User: The target is putrescine-binding periplasmic protein from Hyphomicrobiales.

Target sequence: MKRWLTLATACLFTTAAQAEEKVLYLYSWESYFSAQSIAAFEKETGIKVSYDLFDSNDIVETKMLTGKSGYDLVTVNLSPHFLRQLPVGIWAPLDRARLANLGNLDPAVLARGASVDADNAHNVPWMWGTTGVGYNVEKIKAIMPDAPVDSLRMVFDPAVVEKFASCGVGMLDDAEQVLGLALIYLGLNPDTTDKEELEKAVEVVAKVRPYVRKFHSSSYVNDLADGGLCLAIGFSGDMLIASSRAKEAGKPFTVTYRLAKEGNLVWADVLAIPADAAHPDAAHAFIDFFLRPEIAAVAATETGFSTANKAALALLDETLRTNPDLYPSEADQKRLHLPKALSQKALKIWSQAWDRAKGLR

Starting minibinder: SEEEEAYNEYEYATELVLAARLLIRQARQSPADYSPQIRALIAKIQAYLRESNPSRHQDLRAKLRELIAELREILAQ

Backbone model:
Amino acid sequence: MKRWLTLATACLFTTAAQAEEKVLYLYSWESYFSAQSIAAFEKETGIKVSYDLFDSNDIVETKMLTGKSGYDLVTVNLSPHFLRQLPVGIWAPLDRARLANLGNLDPAVLARGASVDADNAHNVPWMWGTTGVGYNVEKIKAIMPDAPVDSLRMVFDPAVVEKFASCGVGMLDDAEQVLGLALIYLGLNPDTTDKEELEKAVEVVAKVRPYVRKFHSSSYVNDLADGGLCLAIGFSGDMLIASSRAKEAGKPFTVTYRLAKEGNLVWADVLAIPADAAHPDAAHAFIDFFLRPEIAAVAATETGFSTANKAALALLDETLRTNPDLYPSEADQKRLHLPKALSQKALKIWSQAWDRAKGLR
Amino acid sequence: SEEEEAYNEYEYATELVLAARLLIRQARQSPADYSPQIRALIAKIQAYLRESNPSRHQDLRAKLRELIAELREILAQ
């Protein structure tokens, strides 16, 4: 009479620790992450980066919404794209314990991401910029020494804009940017759903339209740099590019960019991890590496966009980091408006309003 | 213009995909009866697929067909 005691050798089948493969599939704009910074990341971590490019936020959205994208990390426009995508669960919650460098972010920029995504649970702010007024300093001063260069009057007051028609006035061909700024100029909500308010913005643009040489979303950069325009509504980063090009070409003028006292529109790009990412550990390691001040400063320098990384500001060229029109104070950032997502119906109404403002109807 | 029309079709298809994904998620996480909303959304998606240009936005169109099938599965339960 003896019961056999079977020693259960616990075969630890270590579930062969499903060690995450050391690869990261990154989907982003060209130049957001320099080849040198990526090589440094790969060397330090042993994680290989596959960096696929997109050239529109809508292509990114289609890819993310239609199924298994195969990406681990994506740069996403904070509004309208990330804002409308967040509720459908396509973005993973971040593991903040893995993001030791989050404290490097500018609190005002972080708060912008939090306004869309409570506690920044799914987003890390990366780059941002504004829409405003760029101009040829010397030509503006020669024509109108008292020009209101700190005001949207420069582009929306007919008595001002008329004076610059001969040297050339341009605007973005973008309903939301230009009508949004016109609403700000009027002291109205740039996300208005009120048809009468939108028509007031149309009237503002229509009154200056005879003095506007062109509406184009990219050509104003070269036109300002070459002296073919003296004044434009455009993006802050593109105005810096125009300024650099004019200087490099030895032009006898300076191109500059100013925020307006009435307010400006702001855009932001964030880093986000797809909910179905195969390599979330690699994604967190990449985010945390690129939150290092010296790494973030490189990206800001190469793109001309404003970095979300406050600690990186000390590493920027003095002319950038001390420029209050590129890096406004926390208080002044409160005048920057992040546009809301417009419904398909609202987008149609705004598109038709924009056509009327341009005189196409 | 053809460009404006294609963009408007993109935005509406995207709106329908977002609405369908949200509704599926809600219906699977809640005991509430979403059948009226599901039927209405299927009808809107079917109208889009009939009326829009079939050569545009083919990835979104294929996704909308998949979402109709998924919405129908929920109705059958």
């Amino acid at each position: 009479m003896k019961r056999w005691l079977t020693l259960a050798t616990a075969c630890l089948f270590t579930t062969a620790a499903q060690a995450e493969e050391k690869v990261l599939y990154l989907y982003s704009w060209e130049s957001y992450f320099s080849a040198q910074s990526i090589a440094a990341f790969e060397k330090e971590t042993g994680i290989k980066v596959s960096y696929d490019l997109f050239d529109s936020n809508d292509i990114v959205e289609t890819k993310m919404l239609t199924g298994k994208s195969g990406y681990d990390l994506v740069t996403v426009n904070l509004s309208p794209h990330f804002l409308r995508q967040l509720p459908v669960g396509i973005w993973a919650p971040l593991d903040r314990a893995r993001l030791a460098n989050l404290g490097n972010l500018d609190p005002a920029v972080l708060a912008r991401g939090a306004s869309v995504d409570a506690d920044n649970a799914h987003n890390v702010p990366w780059m941002w910029g504004t829409t405003g007024v760029g101009y040829n300093v010397e030509k503006i001063k020669a024509i109108m020494p008292d020009a209101p260069v700190d005001s949207l009057r420069m582009v929306f007051d007919p008595a001002v804009v008329e004076k610059f028609a001969s040297c050339g006035v341009g605007m973005l061909d973008d309903a939301e940017q230009v009508l949004g700024l016109a609403l700000i100029y009027l002291g109205l909500n740039p996300d208005t759903t009120d048809k009468e308010e939108l028509e007031k913005a149309v009237e503002v643009v229509a009154k200056v339209r005879p003095y506007v040489r062109k509406f184009h979303s990219s050509s104003y950069v070269n036109d300002l740099a070459d002296g073919g325009l003296c004044l434009a509504i455009g993006f802050s980063g593109d105005m810096l590019i125009a300024s650099s090009r004019a200087k490099e070409a030895g032009k006898p003028f300076t191109v500059t960019y100013r925020l307006a006292k009435e307010g400006n529109l702001v855009w932001a790009d964030v880093l986000a991890i797809p909910a179905d990412a195969a390599h979330p550990d690699a994604a967190h390691a990449f985010i945390d590496f690129f939150l290092r001040p010296e790494i973030a400063a490189v990206a800001a320098t190469e793109t001309g966009f404003s970095t979300a990384n406050k600690a990186a500001l000390a590493l920027l060229d003095e002319t950038l980091r001390t420029n209050p029109d590129l890096y406004p104070s926390e208080a002044d950032q409160k005048r920057l408006h992040l546009p809301k997502a417009l419904s398909q119906k609202a987008l149609k109404i705004w598109s038709q309003a924009w056509d009327r403002a341009k005189g196409l109807r | 213009s053809e460009e404006e029309e294609a963009y408007n079709e993109y935005e509406y298809a995207t709106e329908l995909v977002l609405a369908a994904r949200l509704l599926i998620r809600q219906a699977r996480q809640s005991p509430a009866d979403y059948s009226p909303q599901i039927r209405a959304l299927i009808a809107k998606i079917q109208a889009y697929l009939r009326e829009s240009n079939p050569s545009r936005h083919q990835d979104l169109r294929a996704k909308l067909r998949e979402l109709i099938a998924e919405l129908r599965e929920i109705l059958a339960q």

Every structure and every effect on binding here is computed rather than measured.

What happens with the binder swaps Glu11 to Val and Leu18 to Glu?

Model: Glu11 forms a salt bridge with target Arg84, while Leu18 rests against target Leu65, Arg84 and Val88. The variant ranks far lower than the start, with no reliable placement. Losing the bridge or putting charge in a greasy patch could each be responsible.

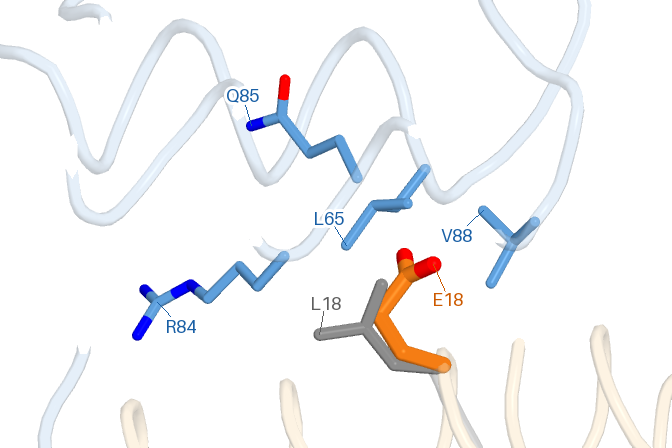
Leu18 to Glu overlaid on the starting pose, with the old side chain gray, the new orange, and target Leu65, Arg84 and Val88 blue. Dashes in these pictures mark polar contacts in a single prediction; a bond that most other predictions lack is treated as absent in the text.

User: What about Tyr7 to Arg with Tyr12 to Glu?

Model: Tyr7 grazes target Asp58, and Tyr12 lies against target Gln344. Predicted binding is far weaker than for the start. No dependable pose emerges to explain why.

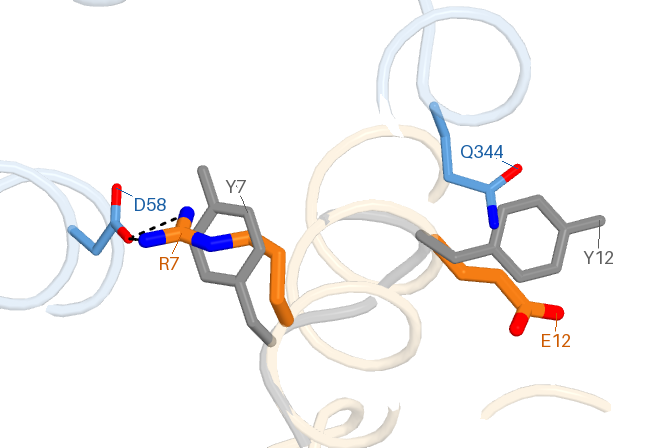
Tyr7 to Arg and Tyr12 to Glu, with target Asp58 and Gln344.

User: And Asn8 to Phe?

Model: Asn8 only brushes target Gln344. Predicted affinity increases greatly, making this the current lead. Phe8 lies against target Gln344, Leu347 and Lys348, with a backbone hydrogen bond to Gln344, and binder Tyr7, Glu11 and Glu15 gain contacts too. The ring probably covers surface that asparagine leaves open.

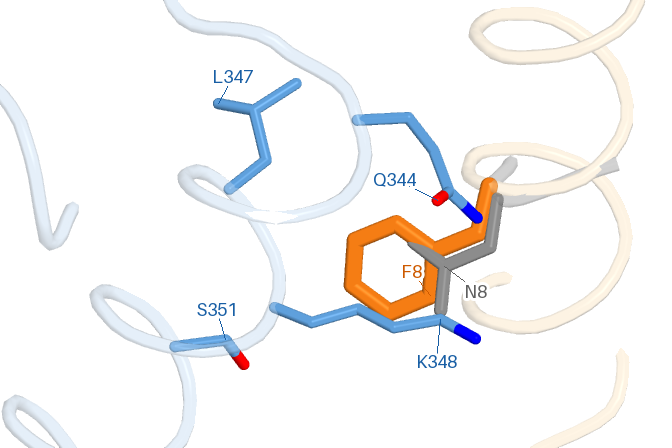
Asn8 to Phe, with target Gln344, Leu347 and Lys348.

User: How does Glu11 to Gln with Leu60 to Asn fare?

Model: Besides bridging to target Arg84, Glu11 now touches target Gln344 and Leu347. Leu60 sits against target Thr62 and Thr66. By the model, this variant is far less likely to bind, and its placement is uncertain. The lost charge, the lost nonpolar contact or both may matter.

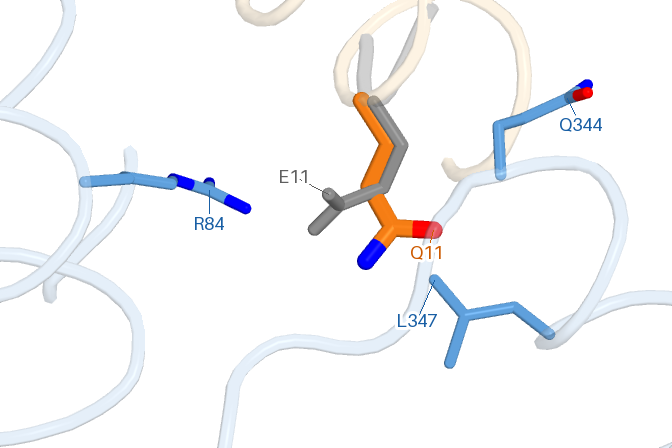
Glu11 to Gln overlaid on the earlier pose, with target Arg84, Gln344 and Leu347.

User: What does Arg21 to Asp do?

Model: Arg21 hydrogen-bonds to the backbone of target Leu65 and leans on target Val88. The variant ranks far lower. Asp21 keeps only the Val88 contact, and binder Glu15, Arg25 and Leu60 lose interactions. A short, charged side chain probably suits this nonpolar patch poorly.

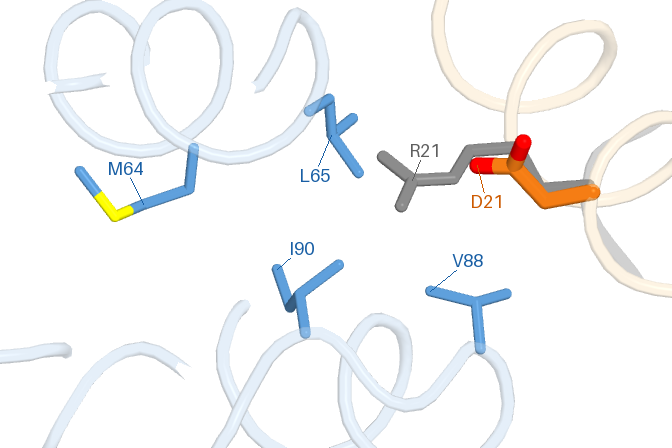
Arg21 to Asp, with target Leu65 and Val88.

User: And Tyr10 to Arg with Tyr12 to Glu?

Model: Tyr10 hydrogen-bonds to target Glu61 and the backbone of target Asp58, while Tyr12 touches target Gln344. This is expected to be a stronger binder, so both swaps join Phe8 in the current lead. Arg10 forms salt bridges with both acids and a hydrogen bond to target Thr62, despite nearing target Arg84. Glu12 still touches Gln344. The charge pairing plausibly helps, though this variant cannot separate the swaps.

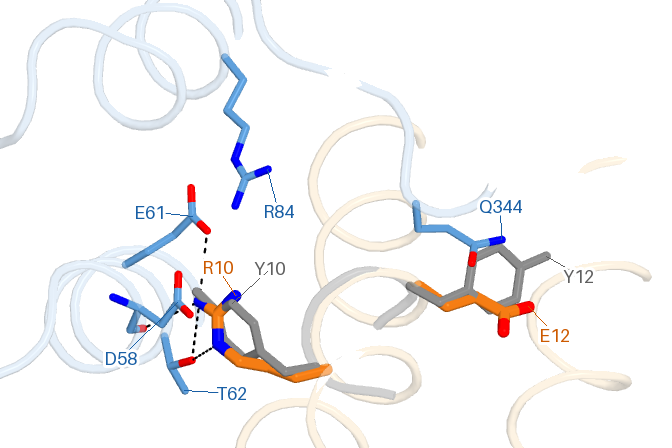
Tyr10 to Arg and Tyr12 to Glu, with target Asp58, Glu61, Thr62 and Gln344.

User: What about Thr14 to Glu with Leu60 to Gln?

Model: Thr14 rests on target Glu61, and Leu60 on target Thr62 and Thr66. Predicted affinity decreases sharply, and the model settles on no trustworthy pose. Glu14 may repel Glu61, or position 60 may need a nonpolar side chain.

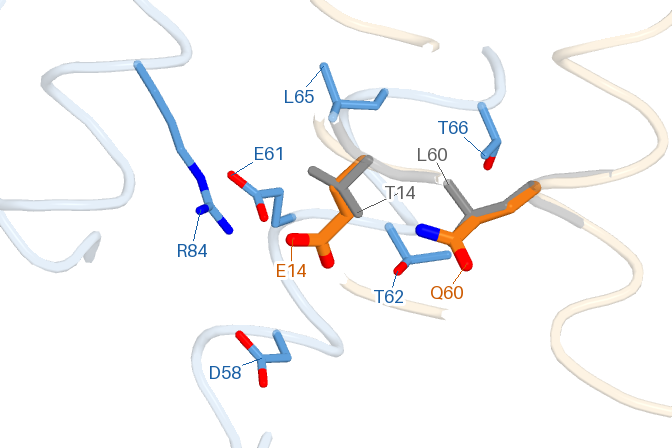
Thr14 to Glu and Leu60 to Gln overlaid on the earlier pose, with target Glu61, Thr62 and Thr66.

User: How about Arg10 to His?

Model: Arg10 pairs with target Asp58 and Glu61. Predicted binding is weaker with histidine. It still touches Asp58 and hydrogen-bonds to target Thr62 but forms neither salt bridge, suggesting that positive charge matters here.

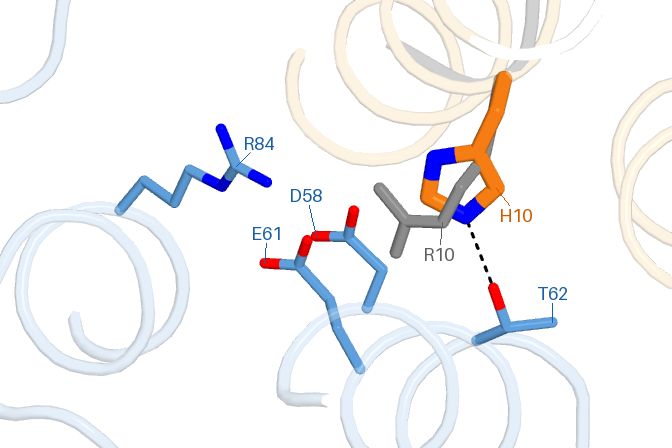
Arg10 to His, with target Asp58, Glu61 and Thr62.

User: And Glu11 to Tyr?

Model: Glu11 pairs with target Arg84, though it also lies near the like charge of target Asp58. The variant ranks far lower. Tyr11 hydrogen-bonds to Arg84 and the backbone of target Leu342, but the salt bridge disappears, as does the one from binder Arg10 to target Glu61. The new bonds apparently cannot replace those charge pairs.

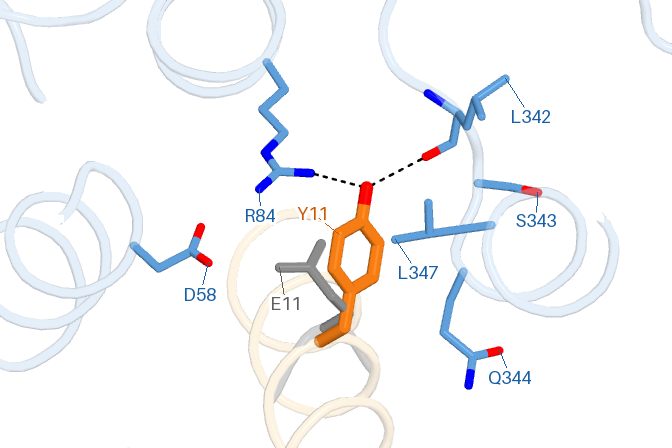
Glu11 to Tyr, with target Asp58, Arg84 and Leu342.

User: What does Asp59 to Leu do?

Model: Asp59, on the binder's third helix, touches target Thr66. Predicted affinity is essentially unchanged, so the current lead keeps aspartate. Leucine makes the same contact, which suggests a tolerant position.

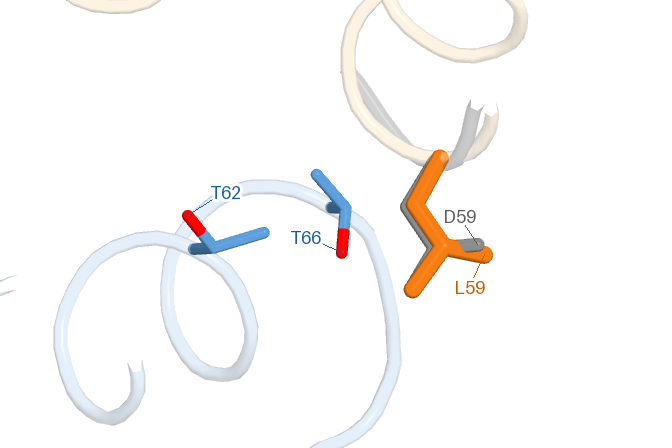
Asp59 to Leu, with target Thr62 and Thr66.

User: And Arg21 to Met?

Model: Arg21 reaches the target's Leu65 backbone and Val88. The variant ranks higher and becomes the current lead. Met21 gives up the hydrogen bond but nestles against both residues, probably because a flexible, nonpolar chain fits their greasy surface.

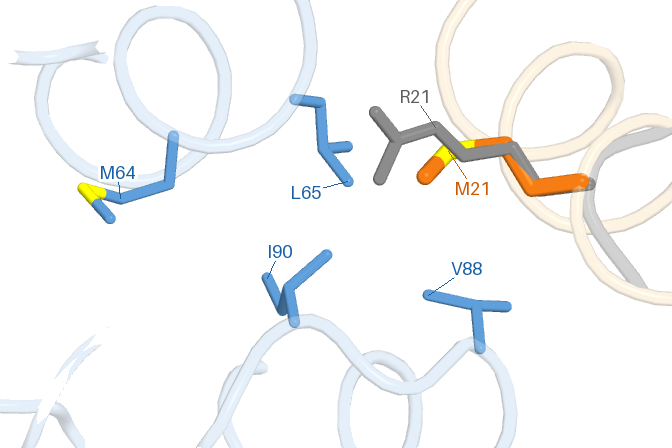
Arg21 to Met, with target Leu65 and Val88.

User: How does Glu11 to Asp fare?

Model: Glu11 bridges to target Arg84 and touches target Gln344 and Leu347. This is expected to be a weaker binder. Asp11 loses the bridge and only skims the other two, so reach seems to matter alongside charge.

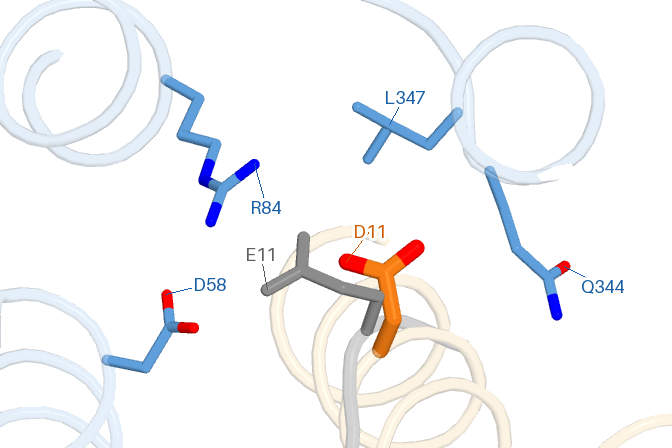
Glu11 to Asp, with target Arg84, Gln344 and Leu347.

User: What about Glu11 to Phe with Glu15 to Ser?

Model: Glu11 holds that same bridge, and Glu15 hydrogen-bonds to the backbone of target Gln344. Predicted binding is much weaker. Phe11 touches target Arg84, Gln344 and Leu347 without pairing charges, Ser15 makes no lasting contact, and binder Met21 leaves target Leu65. Losing the bridge fits the earlier pattern, but either swap could contribute.

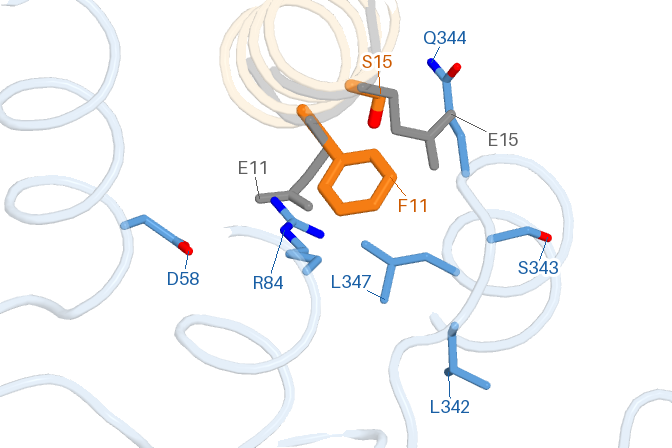
Glu11 to Phe and Glu15 to Ser, with target Arg84, Gln344 and Leu347.

User: And Phe8 to Gln?

Model: Phe8 now lies against target Leu347, Lys348 and Ser351. The variant ranks about the same, and the current lead keeps phenylalanine. Gln8 touches Lys348 and hydrogen-bonds to target Gln344, perhaps offsetting the lost ring contacts.

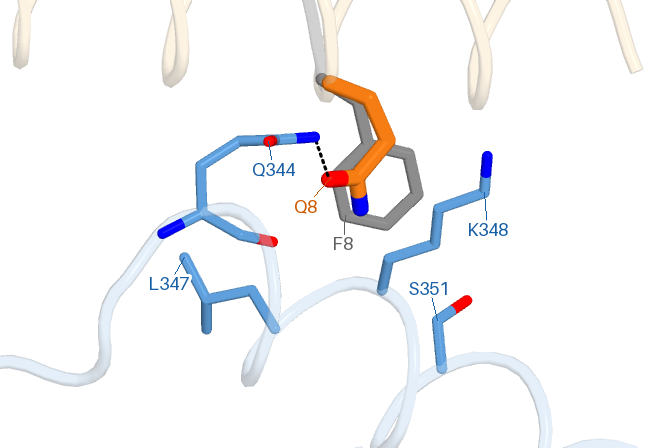
Phe8 to Gln, with target Gln344, Leu347, Lys348 and Ser351.

User: What does Leu18 to Tyr do?

Model: Leu18 sits among target Leu65, Arg84 and Val88. Predicted affinity decreases. Tyr18 adds hydrogen bonds to target Glu61 and Gln85, but binder Thr14 loses its contact with Glu61, and binder Met21 with Leu65. The larger ring may crowd its neighbours.

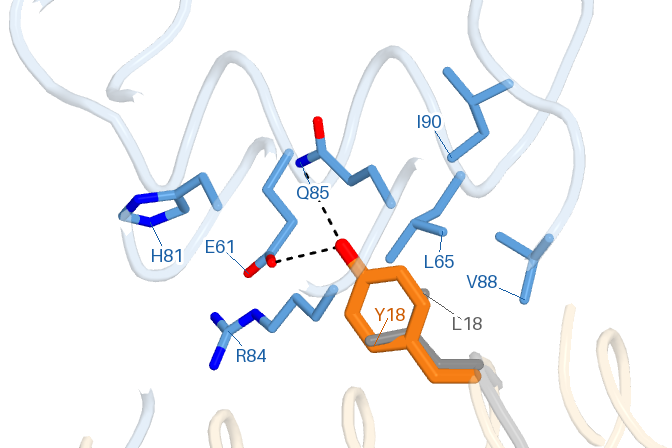
Leu18 to Tyr, with target Glu61, Leu65, Arg84, Gln85 and Val88.

User: And Arg10 to Pro?

Model: Arg10 bridges to target Asp58 and Glu61. The variant is far less likely to bind, by the model. Pro10 has no stable contact, and binder Phe8 slips off target Leu347 and Ser351. Beyond removing the charge, proline probably distorts the helix.

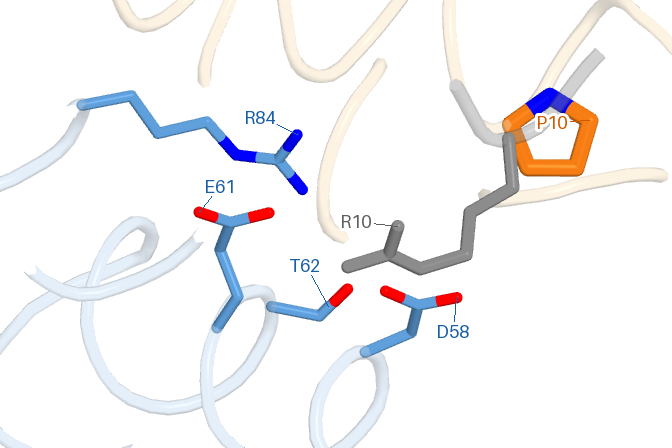
Arg10 to Pro, with target Asp58 and Glu61.

User: Which design ranks highest overall?

Model: The one combining Asn8 to Phe, Tyr10 to Arg, Tyr12 to Glu and Arg21 to Met. It ranks far above the start, with a confidently predicted interface.

Its sequence: SEEEEAYFEREEATELVLAAMLLIRQARQSPADYSPQIRALIAKIQAYLRESNPSRHQDLRAKLRELIAELREILAQ

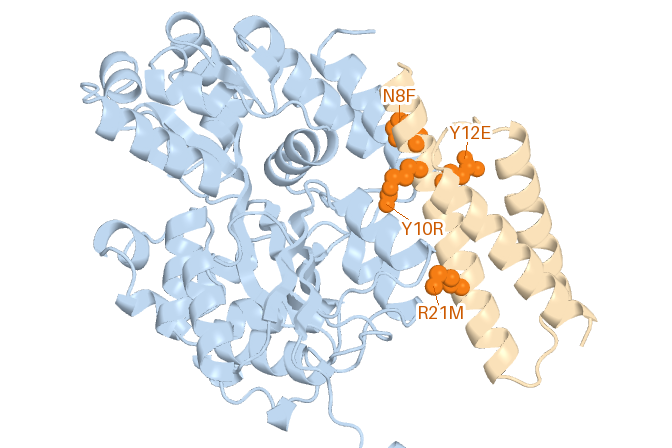
The whole complex, with the target pale blue, the binder pale orange and side chains that differ from the start as orange spheres.

User: What does this target want from a binder?

Model: The predictions favor matched charges along the binder's first helix: arginine at 10 for target Asp58 and Glu61, and glutamate at 11, long enough to reach target Arg84. They also favor nonpolar Leu18 and Met21 against target Leu65 and Val88. Position 8 does about equally well with phenylalanine or glutamine, both reaching target Lys348.

On the third helix, position 59 accepts aspartate or leucine. Binder Leu60, like Thr14 and Glu15, seems worth keeping, though the evidence comes only from paired swaps.

The predictions argue against replacing Glu11, or placing histidine or proline at 10, aspartate at 21 or tyrosine at 18. Extra hydrogen bonds appear to be a poor trade when they cost a salt bridge or disturb neighbouring contacts.